How does a binder cover a surface where oily and aromatic side chains lie among polar and charged ones? Burying the first kind is usually favorable, while burying the second carries a cost unless they find partners. That is the problem posed by this site, formed largely of strands, on a cupin domain-containing protein from Acidobacteriota. All structures and binding outcomes here are computed predictions, and none comes from an assay.

The target: MSSLPRLYQWDEIALEKVTEMVARKVVVGDREMLAQVYLKQGTLVPLHEHESEQMTYVLQGALRFLVDGEELTVREGEVLRIPGHRAHQVVALEDTFVLGVFSPVRNAVTA

The starting binder, a nanobody: DVQLQASGGGSVQAGGSLRLSCVASQNISSLGLMGWYRQVPGSQRERVALIFDDITSYAGSVEGRFTISRDNAKNSIYLQMNNLKPEDSAVYYCRAINLQSYWGQGTQVTVSS

Here is the predicted structure of the unmutated complex.
């Protein structure tokens, strides 16, 4: 019974305000998670890394990543894949809304 | 597909107010980010206001004058525009973003000095 299909509706998932500048809603499966993330312009997500491979799909706005010593700007309609354990820093260049995909499931230690 | 219908545009003198409405074809509580954009001829669309759950975001040029709101029961979002200025004249579009973007038809706002 624990493996039954589950339908999630984003509007029924509680919004978590991680900081004054970052809010998210998450759906957690066994092997992956989805996150809707809002980042207010100027948000700095400090340099960090995690086990999970990350795909960041920018739905509105723009993020500047620092990965492997390079700056990469990800804009509306673009996706950045970051392999697991790869350190990265992020700055929101404008108010930004993203869909994040993580595998395996990521601990929510950092936003 | 999501269909959005924007209305409420018109002509008004500077200092006046207008309220735009955008009605969605499905339950807007299941839509992610929604908002209003505007465009003058020859320019790109610019963000005016966004709403995500209870979080709102405004372009600096309209902050304090415009208010975005949502009424889930009427499947609608609204833009209350106060203290309008000639530079607010544009075609205003509503937008819904989930995994893809949906745009409404534009509604013209004209502010005369």
């Amino acid at each position: 019974m624990s493996s039954l299909p589950r339908l999630y509706q984003w509007d029924e998932i509680a919004l978590e305000k991680v900081t004054e500048m970052v809010a998210r809603k998450v759906v957690v499966g066994d092997r992956e998670m989805l996150a809707q993330v809002y980042l207010k312009q100027g948000t700095l997500v400090p340099l960090h890394e995690h086990e999970s491979e990350q795909m960041t799909y920018v739905l509105q706005g723009a993020l500047r990543f620092l990965v492997d010593g390079e700056e990469l700007t990800v804009r509306e309609g673009e996706v950045l894949r970051i392999p697991g354990h790869r350190a990265h820093q992020v700055v929101a260049l404008e108010d930004t809304f993203v869909l994040g995909v993580f595998s395996p499931v990521r601990n929510a230690v950092t936003a | 597909d999501v269909q959005l219908q924007a209305s409420g545009g018109g002509s008004v003198q500077a200092g006046g107010s207008l309220r735009l409405s955008c009605v969605a074809s499905q339950n807007i509580s299941s839509l992610g980010l929604m908002g209003w954009y505007r465009q003058v001829p020859g320019s790109q669309r610019e963000r005016v206001a966004l709403i995500f759950d209870d979080i709102t975001s405004y372009a600096g040029s309209v902050e304090g004058r415009f208010t975005i709101s949502r009424d889930n029961a009427k499947n609608s979002i609204y833009l209350q525009m106060n203290n309008l200025k000639p530079e607010d004249s544009a075609v205003y579009y509503c937008r819904a973003i989930n995994l893809q973007s949906y745009w409404g038809q534009g509604t013209q706002v004209t502010v005369s000095s």

Numbering runs sequentially along each chain, without an antibody scheme. Every mutation is in the binder, and each variant is made from and compared with the current lead, initially the starting design.

## Position 55

I55→F changes a CDR2 residue lying against target L15 and Y38. Would you keep this variant or drop it?

Keep it; predicted binding improves. The ring leaves L15 but reaches target K17, E20 through A23, Y38 and K40, and this wider coverage probably helps. Binder R47 gains a salt bridge to target D95, while binder D54 loses its bridge to target K17. This becomes the current lead.

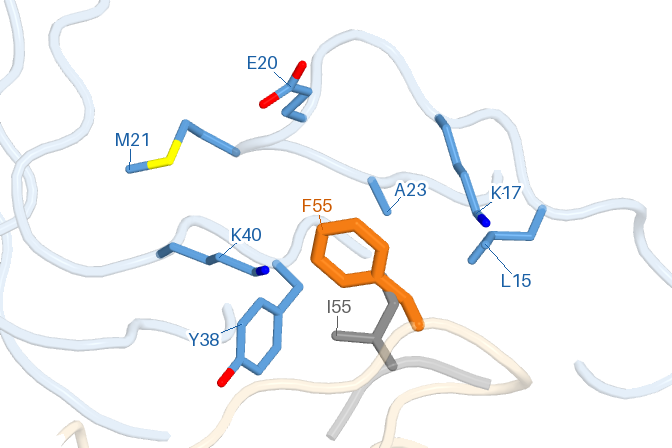
I55→F near target L15, K17, A23 and Y38, with the old side chain gray, the new one orange and target residues blue. Only one of the repeated predictions is pictured each time, with dashes for its possible hydrogen bonds; some don't hold up in repeat predictions, and the text doesn't count them.

## Positions 33 and 53

In CDR1, L33 touches target Y38, Q60 and F97. In CDR2, D53 touches target L15 and forms a salt bridge with target K25. Is a colleague right to expect weaker binding from L33→E + D53→L?

Yes, predicted binding is far weaker, and no reliable pose emerges. Placing a charge among aromatic rings and removing a salt bridge could each be responsible.

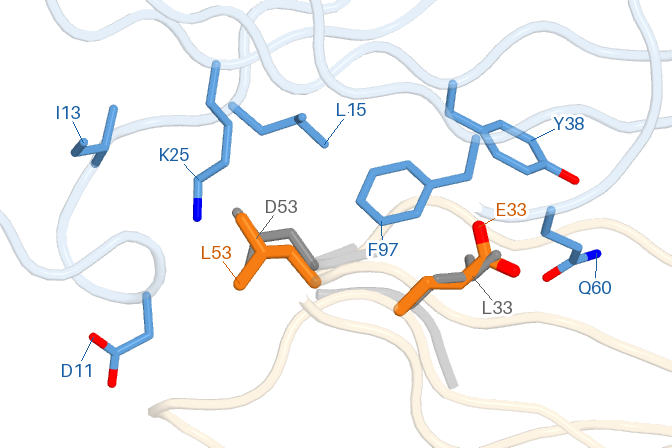
L33→E + D53→L near target L15, K25, Y38 and F97.

## Positions 50 and 52

Both sit in CDR2, L50 against target Y38 and F52 among target L15, A23, R24, K25, Q36, Y38 and F97. Briefly, what does L50→F + F52→Y do?

It improves predicted binding. F50 extends to target Q60 and D95, while Y52 keeps most of the old packing and hydrogen-bonds to target Q36 and the K25 backbone. Tyrosine seems suited to this mix of oily and polar neighbors, though either mutation may supply the gain. Both enter the current lead.

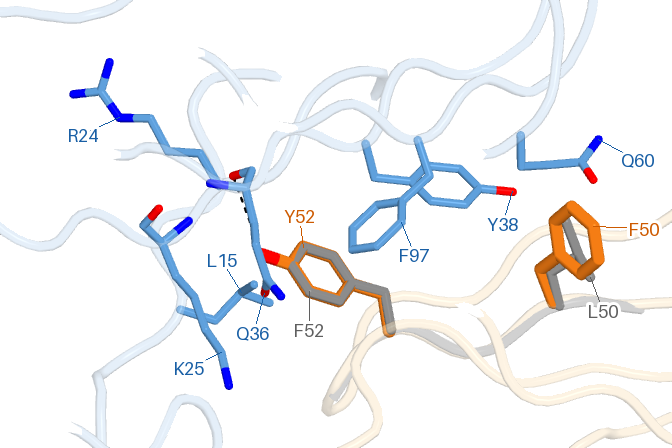
L50→F + F52→Y near target K25, Q36, Y38 and Q60.

## Positions 33 and 53 again

L33→F + D53→I replaces the leucine beside target Y38 and F97 and the aspartate paired with target K25. Keep or drop?

Drop it; predicted binding falls sharply, with no dependable pose. Both variants lacking D53 fare badly, which suggests its charge matters, but both also change L33.

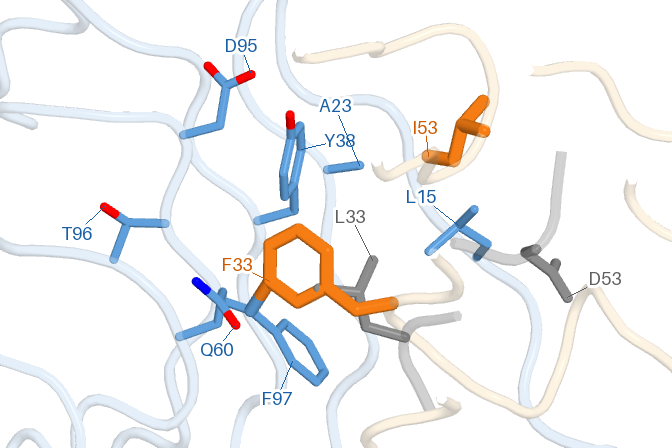
L33→F + D53→I near target L15, Y38, Q60 and F97.

## Position 52

Y52→L replaces the ring that lies among target L15, Y38 and F97 and bonds to target Q36 and K25. A colleague expects poorer binding. Do you agree?

The prediction agrees, by a wide margin. Leucine retains only target L15. Since phenylalanine also packs broadly here, the missing ring probably matters beyond the lost hydrogen bonds.

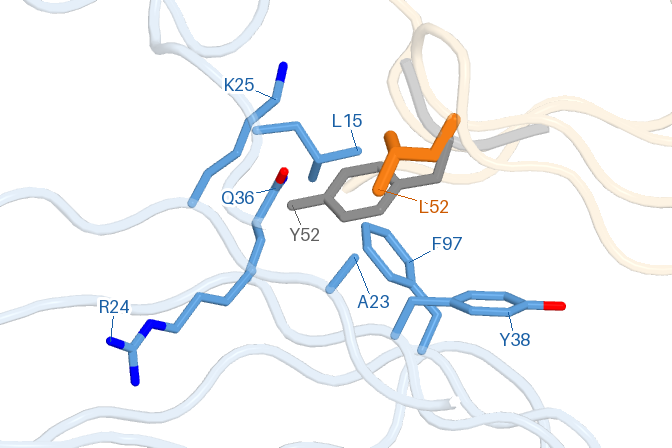
Y52→L near target L15, K25, Q36, Y38 and F97.

## Positions 55 and 97

F55 covers the patch around target A23 and Y38, while I97 in CDR3 meets target L59 and Q60. What is the effect of F55→K + I97→L?

It severely impairs predicted binding, leaving no trustworthy pose. Lysine may be repelled by target K17 and K40, although the change at 97 could contribute.

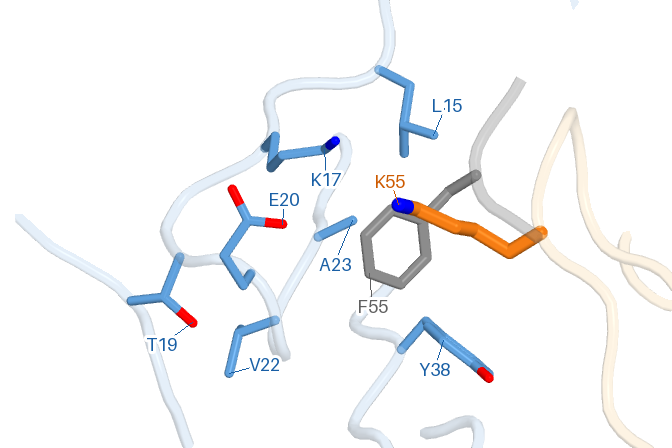
F55→K near target L15, K17, A23 and Y38.

## Position 55 again

F55→G removes the side chain resting on target K17, A23 and Y38. Would you keep it?

No; modelled binding suffers greatly, and the pose becomes uncertain. Isoleucine and phenylalanine both offer a hydrophobic surface here. Glycine offers none and may also loosen the loop.

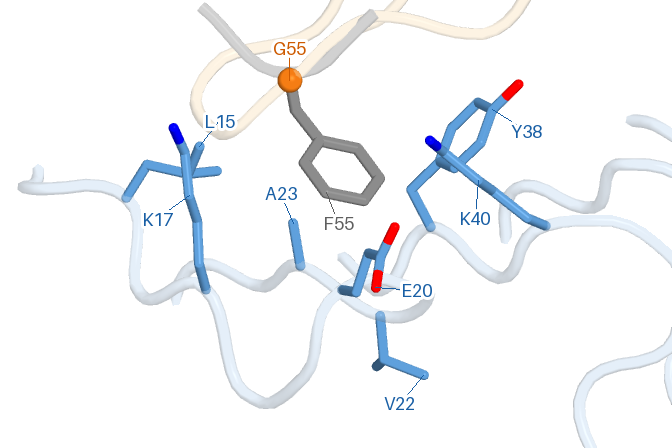
F55→G laid onto the earlier design's pose, near target K17, A23 and Y38.

## Positions 33 and 99

Binder L33 contacts target Y38, Q60 and F97, and binder L99 in CDR3 leans on target Y57. Would a colleague be right that L33→M + L99→W binds more poorly?

Yes, much more poorly in the prediction. M33 keeps the aromatic neighbors but loses Q60, and W99 only grazes target Y57 and L59. Binder F50 and S57 also lose contacts. The fit seems looser, though neither mutation can be singled out.

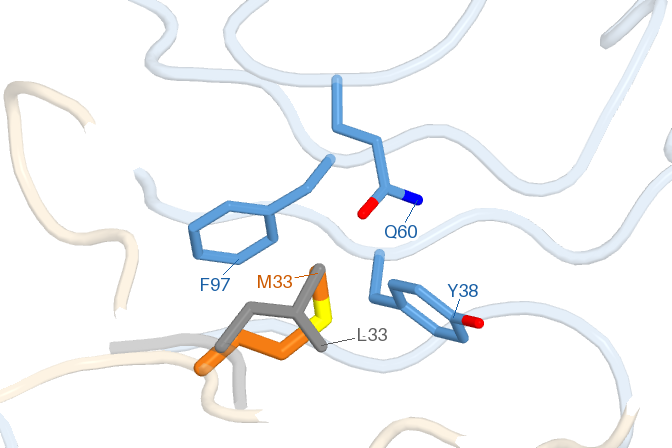
L33→M near target Y38, Q60 and F97.

## Position 29

S29 in CDR1 touches and hydrogen-bonds to target D11, on a helix. What does S29→G do to binding?

It has little predicted effect. Glycine bonds to D11 backbone to backbone, apparently making the side chain dispensable. The current lead stays.

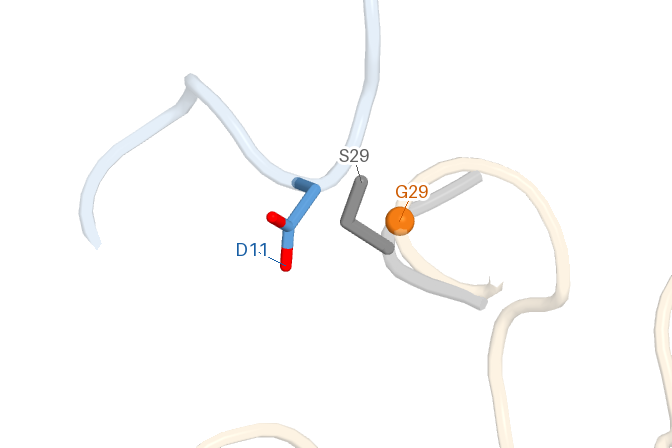
S29→G beside target D11.

## Positions 30 and 50

S30→T + F50→L changes a CDR1 serine that just brushes target D11 and the ring against target Y38, Q60 and D95. Is this one to keep?

Drop it; predicted binding weakens. T30 makes no lasting contact, L50 reaches only Y38, and binder L99 leaves target Y57. The smaller footprint at 50 is a likely cause, though T30 may share the blame.

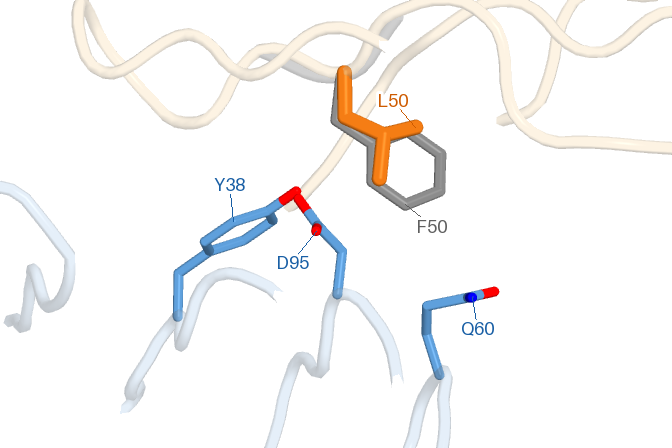
F50→L near target Y38, Q60 and D95.

## Positions 52 and 57

Y52 sits among target L15, Q36, Y38 and F97. S57, also in CDR2, touches target Y38 and K40 and hydrogen-bonds to target D95. Is it true, as a colleague thinks, that Y52→S + S57→L weakens binding?

Yes, the predicted loss is large, and no convincing pose remains. Serine cannot fill the ring's space, and a leucine side chain cannot hydrogen-bond to D95. Either could be costly.

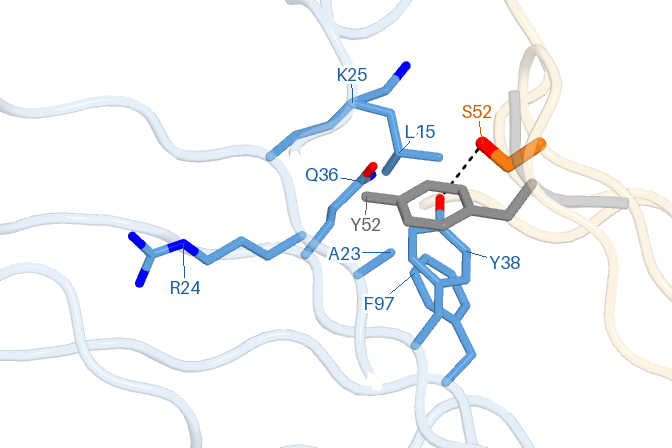
Y52→S near target L15, Q36, Y38 and F97.

## Positions 52 and 98

Y52→I + N98→H replaces the same tyrosine and a CDR3 asparagine that scarcely meets target Q36 and L59. What happens?

Predicted binding is badly impaired, without a reliable pose. The histidine's role is unresolved, but the result fits a need for an aromatic ring at 52.

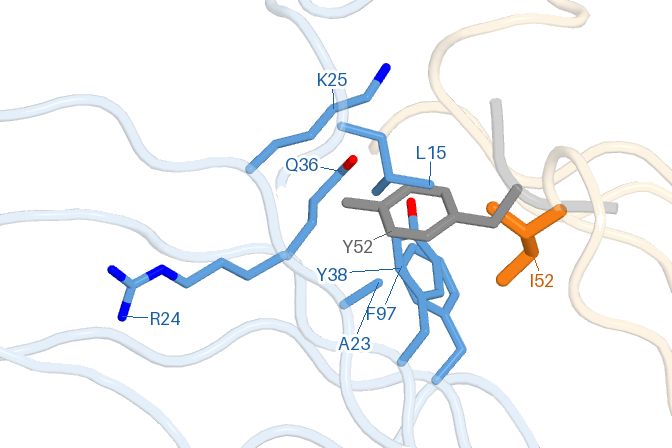
Y52→I near target L15, Q36, Y38 and F97.

## Position 32

G32 in CDR1 makes only glancing contact with target Q36 and F97. Would you keep G32→W or drop it?

Keep it; predicted binding improves. Tryptophan settles against target W10, Q36, L59 and F97, probably covering hydrophobic surface that glycine leaves open. Although binder F50 loses touch with target D95, this becomes the current lead.

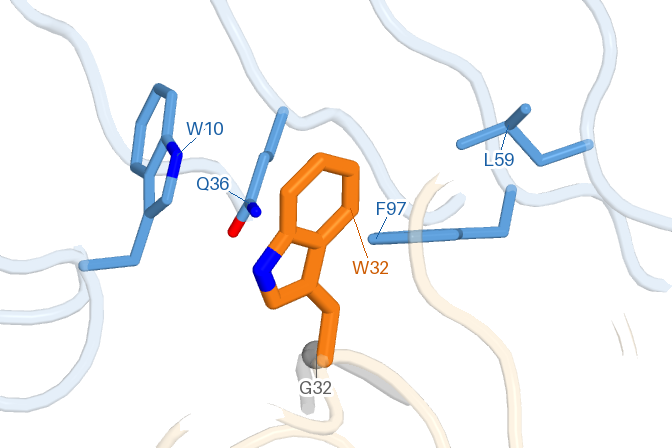
G32→W near target W10, Q36, L59 and F97.

## Positions 31 and 55

L31 in CDR1 has no steady contact with the target, while F55 spreads from target K17 to Y38 and K40. A colleague expects L31→F + F55→I to bind more poorly. What is your opinion?

It is predicted to bind more strongly. I55 returns to target L15 and Y38, and F31 still makes no steady contact. Binder W32 gains target L99 and binder F50 regains target D95, while binder L33 and Y52 shed some packing.

The contacts do not clearly explain the gain. The interface may have resettled, and neither mutation earns the credit alone. Both pass into the current lead.

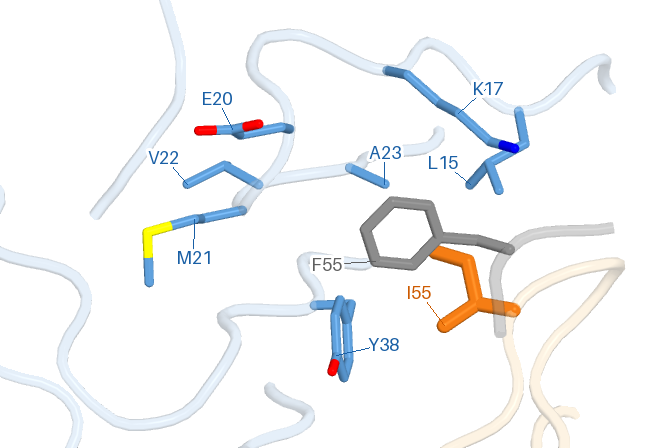
F55→I near target L15, K17, A23 and Y38.

## Position 50

F50 rests on target Y38, Q60 and D95. In brief, how does F50→W affect binding?

It impairs predicted binding. Tryptophan touches the same residues, but Y37 in the binder's framework stops packing against target Q60. The larger ring may crowd this spot.

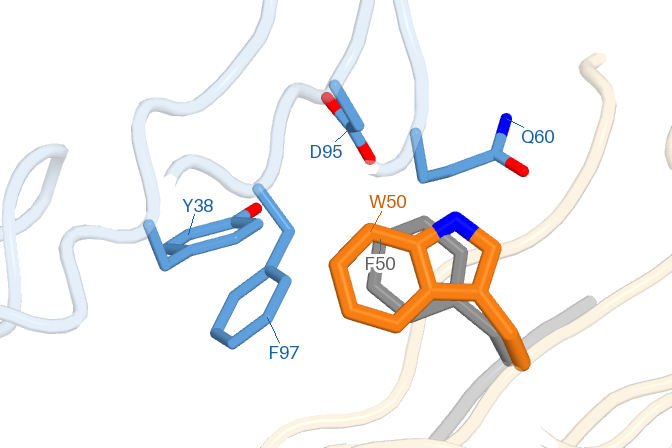
F50→W near target Y38, Q60 and D95.

## Position 29 again

S29→K replaces the serine hydrogen-bonded to target D11. Keep or drop?

Either way; predicted binding hardly shifts. Lysine forms a salt bridge with D11, perhaps too exposed to water to add much. The current lead retains serine.

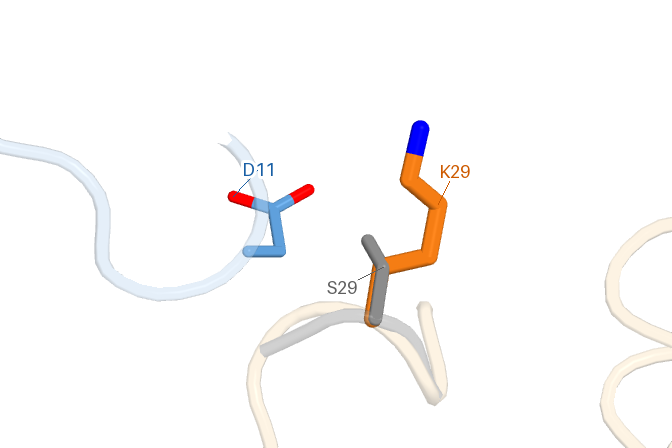
S29→K beside target D11.

## Position 99

Binder L99 lies against target Y57. Is a colleague right to think L99→Y weakens binding?

No, predicted binding is comparable. The packing gives way to a backbone hydrogen bond with Y57, apparently an even trade. Leucine stays.

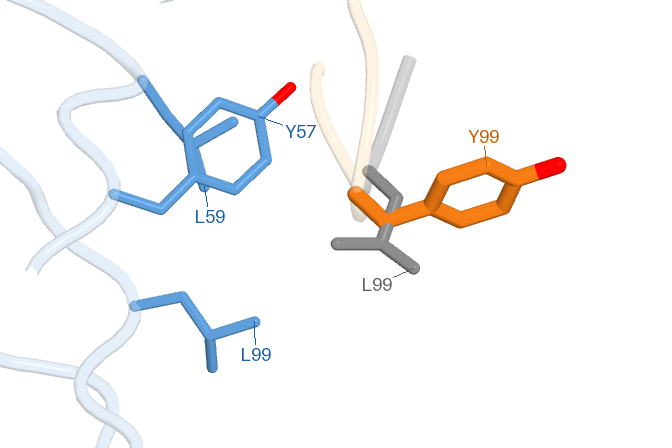
Binder L99→Y near target Y57 and L59.

## Positions 57 and 97

Binder S57 hydrogen-bonds to target D95, and binder I97 now only skims target L59 and Q60. What does S57→H + I97→R do?

It greatly impairs predicted binding. H57 keeps the D95 bond, while R97 bonds to the backbone of target L59 and forms a salt bridge with target E76. However, binder Y37 loses its hydrogen bond and packing with target Q60, and binder F50 loses Q60 too. That disruption may outweigh the new contacts.

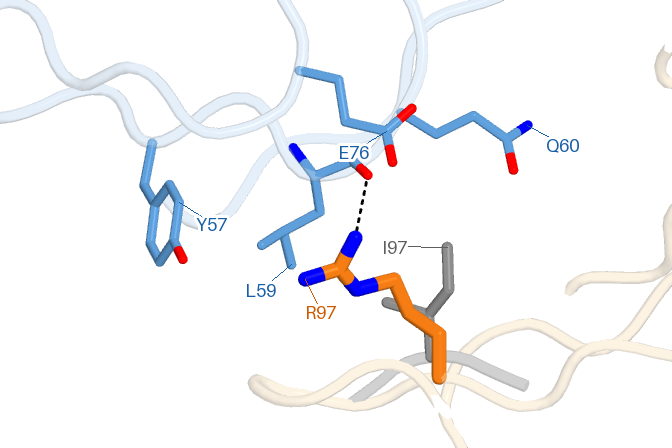
I97→R near target L59, Q60 and E76.

## What this target wants

The best design carries L31→F + G32→W + L50→F + F52→Y, with isoleucine restored at 55. It is predicted to bind far better than the start, and its modelled interface is confident.

Its sequence: DVQLQASGGGSVQAGGSLRLSCVASQNISSFWLMGWYRQVPGSQRERVAFIYDDITSYAGSVEGRFTISRDNAKNSIYLQMNNLKPEDSAVYYCRAINLQSYWGQGTQVTVSS

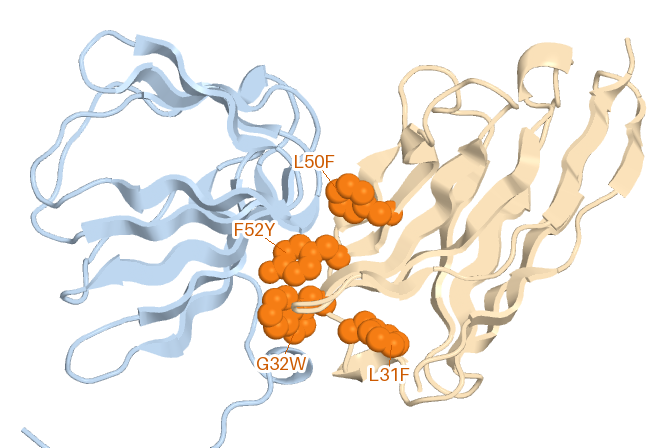
The final complex, with the target pale blue, the binder pale orange and side chains that differ from the start as orange spheres.

The predictions favor aromatic side chains over the target's hydrophobic strand surface. On the binder, that means tryptophan at 32 against target W10, L59 and F97, and tyrosine at 52 among target L15, Y38 and F97, with a hydrogen bond to Q36. Position 50 does best with phenylalanine, and 55 needs hydrophobic bulk, with isoleucine or phenylalanine serving depending on context.

Polar partners complete the modelled interface: binder D53 and D54 meet target K25 and K17, binder S57 meets target D95, binder Y37 and R95 bond to target Q60, and R95 also pairs with target E76. None is tested alone, but keeping them, along with binder L33, is the cautious choice. Binder positions 29 and 99 tolerate some change.

The predictions argue against a nonaromatic residue at 52, glycine at 55 and tryptophan at 50, and against counting on a new salt bridge to improve binding.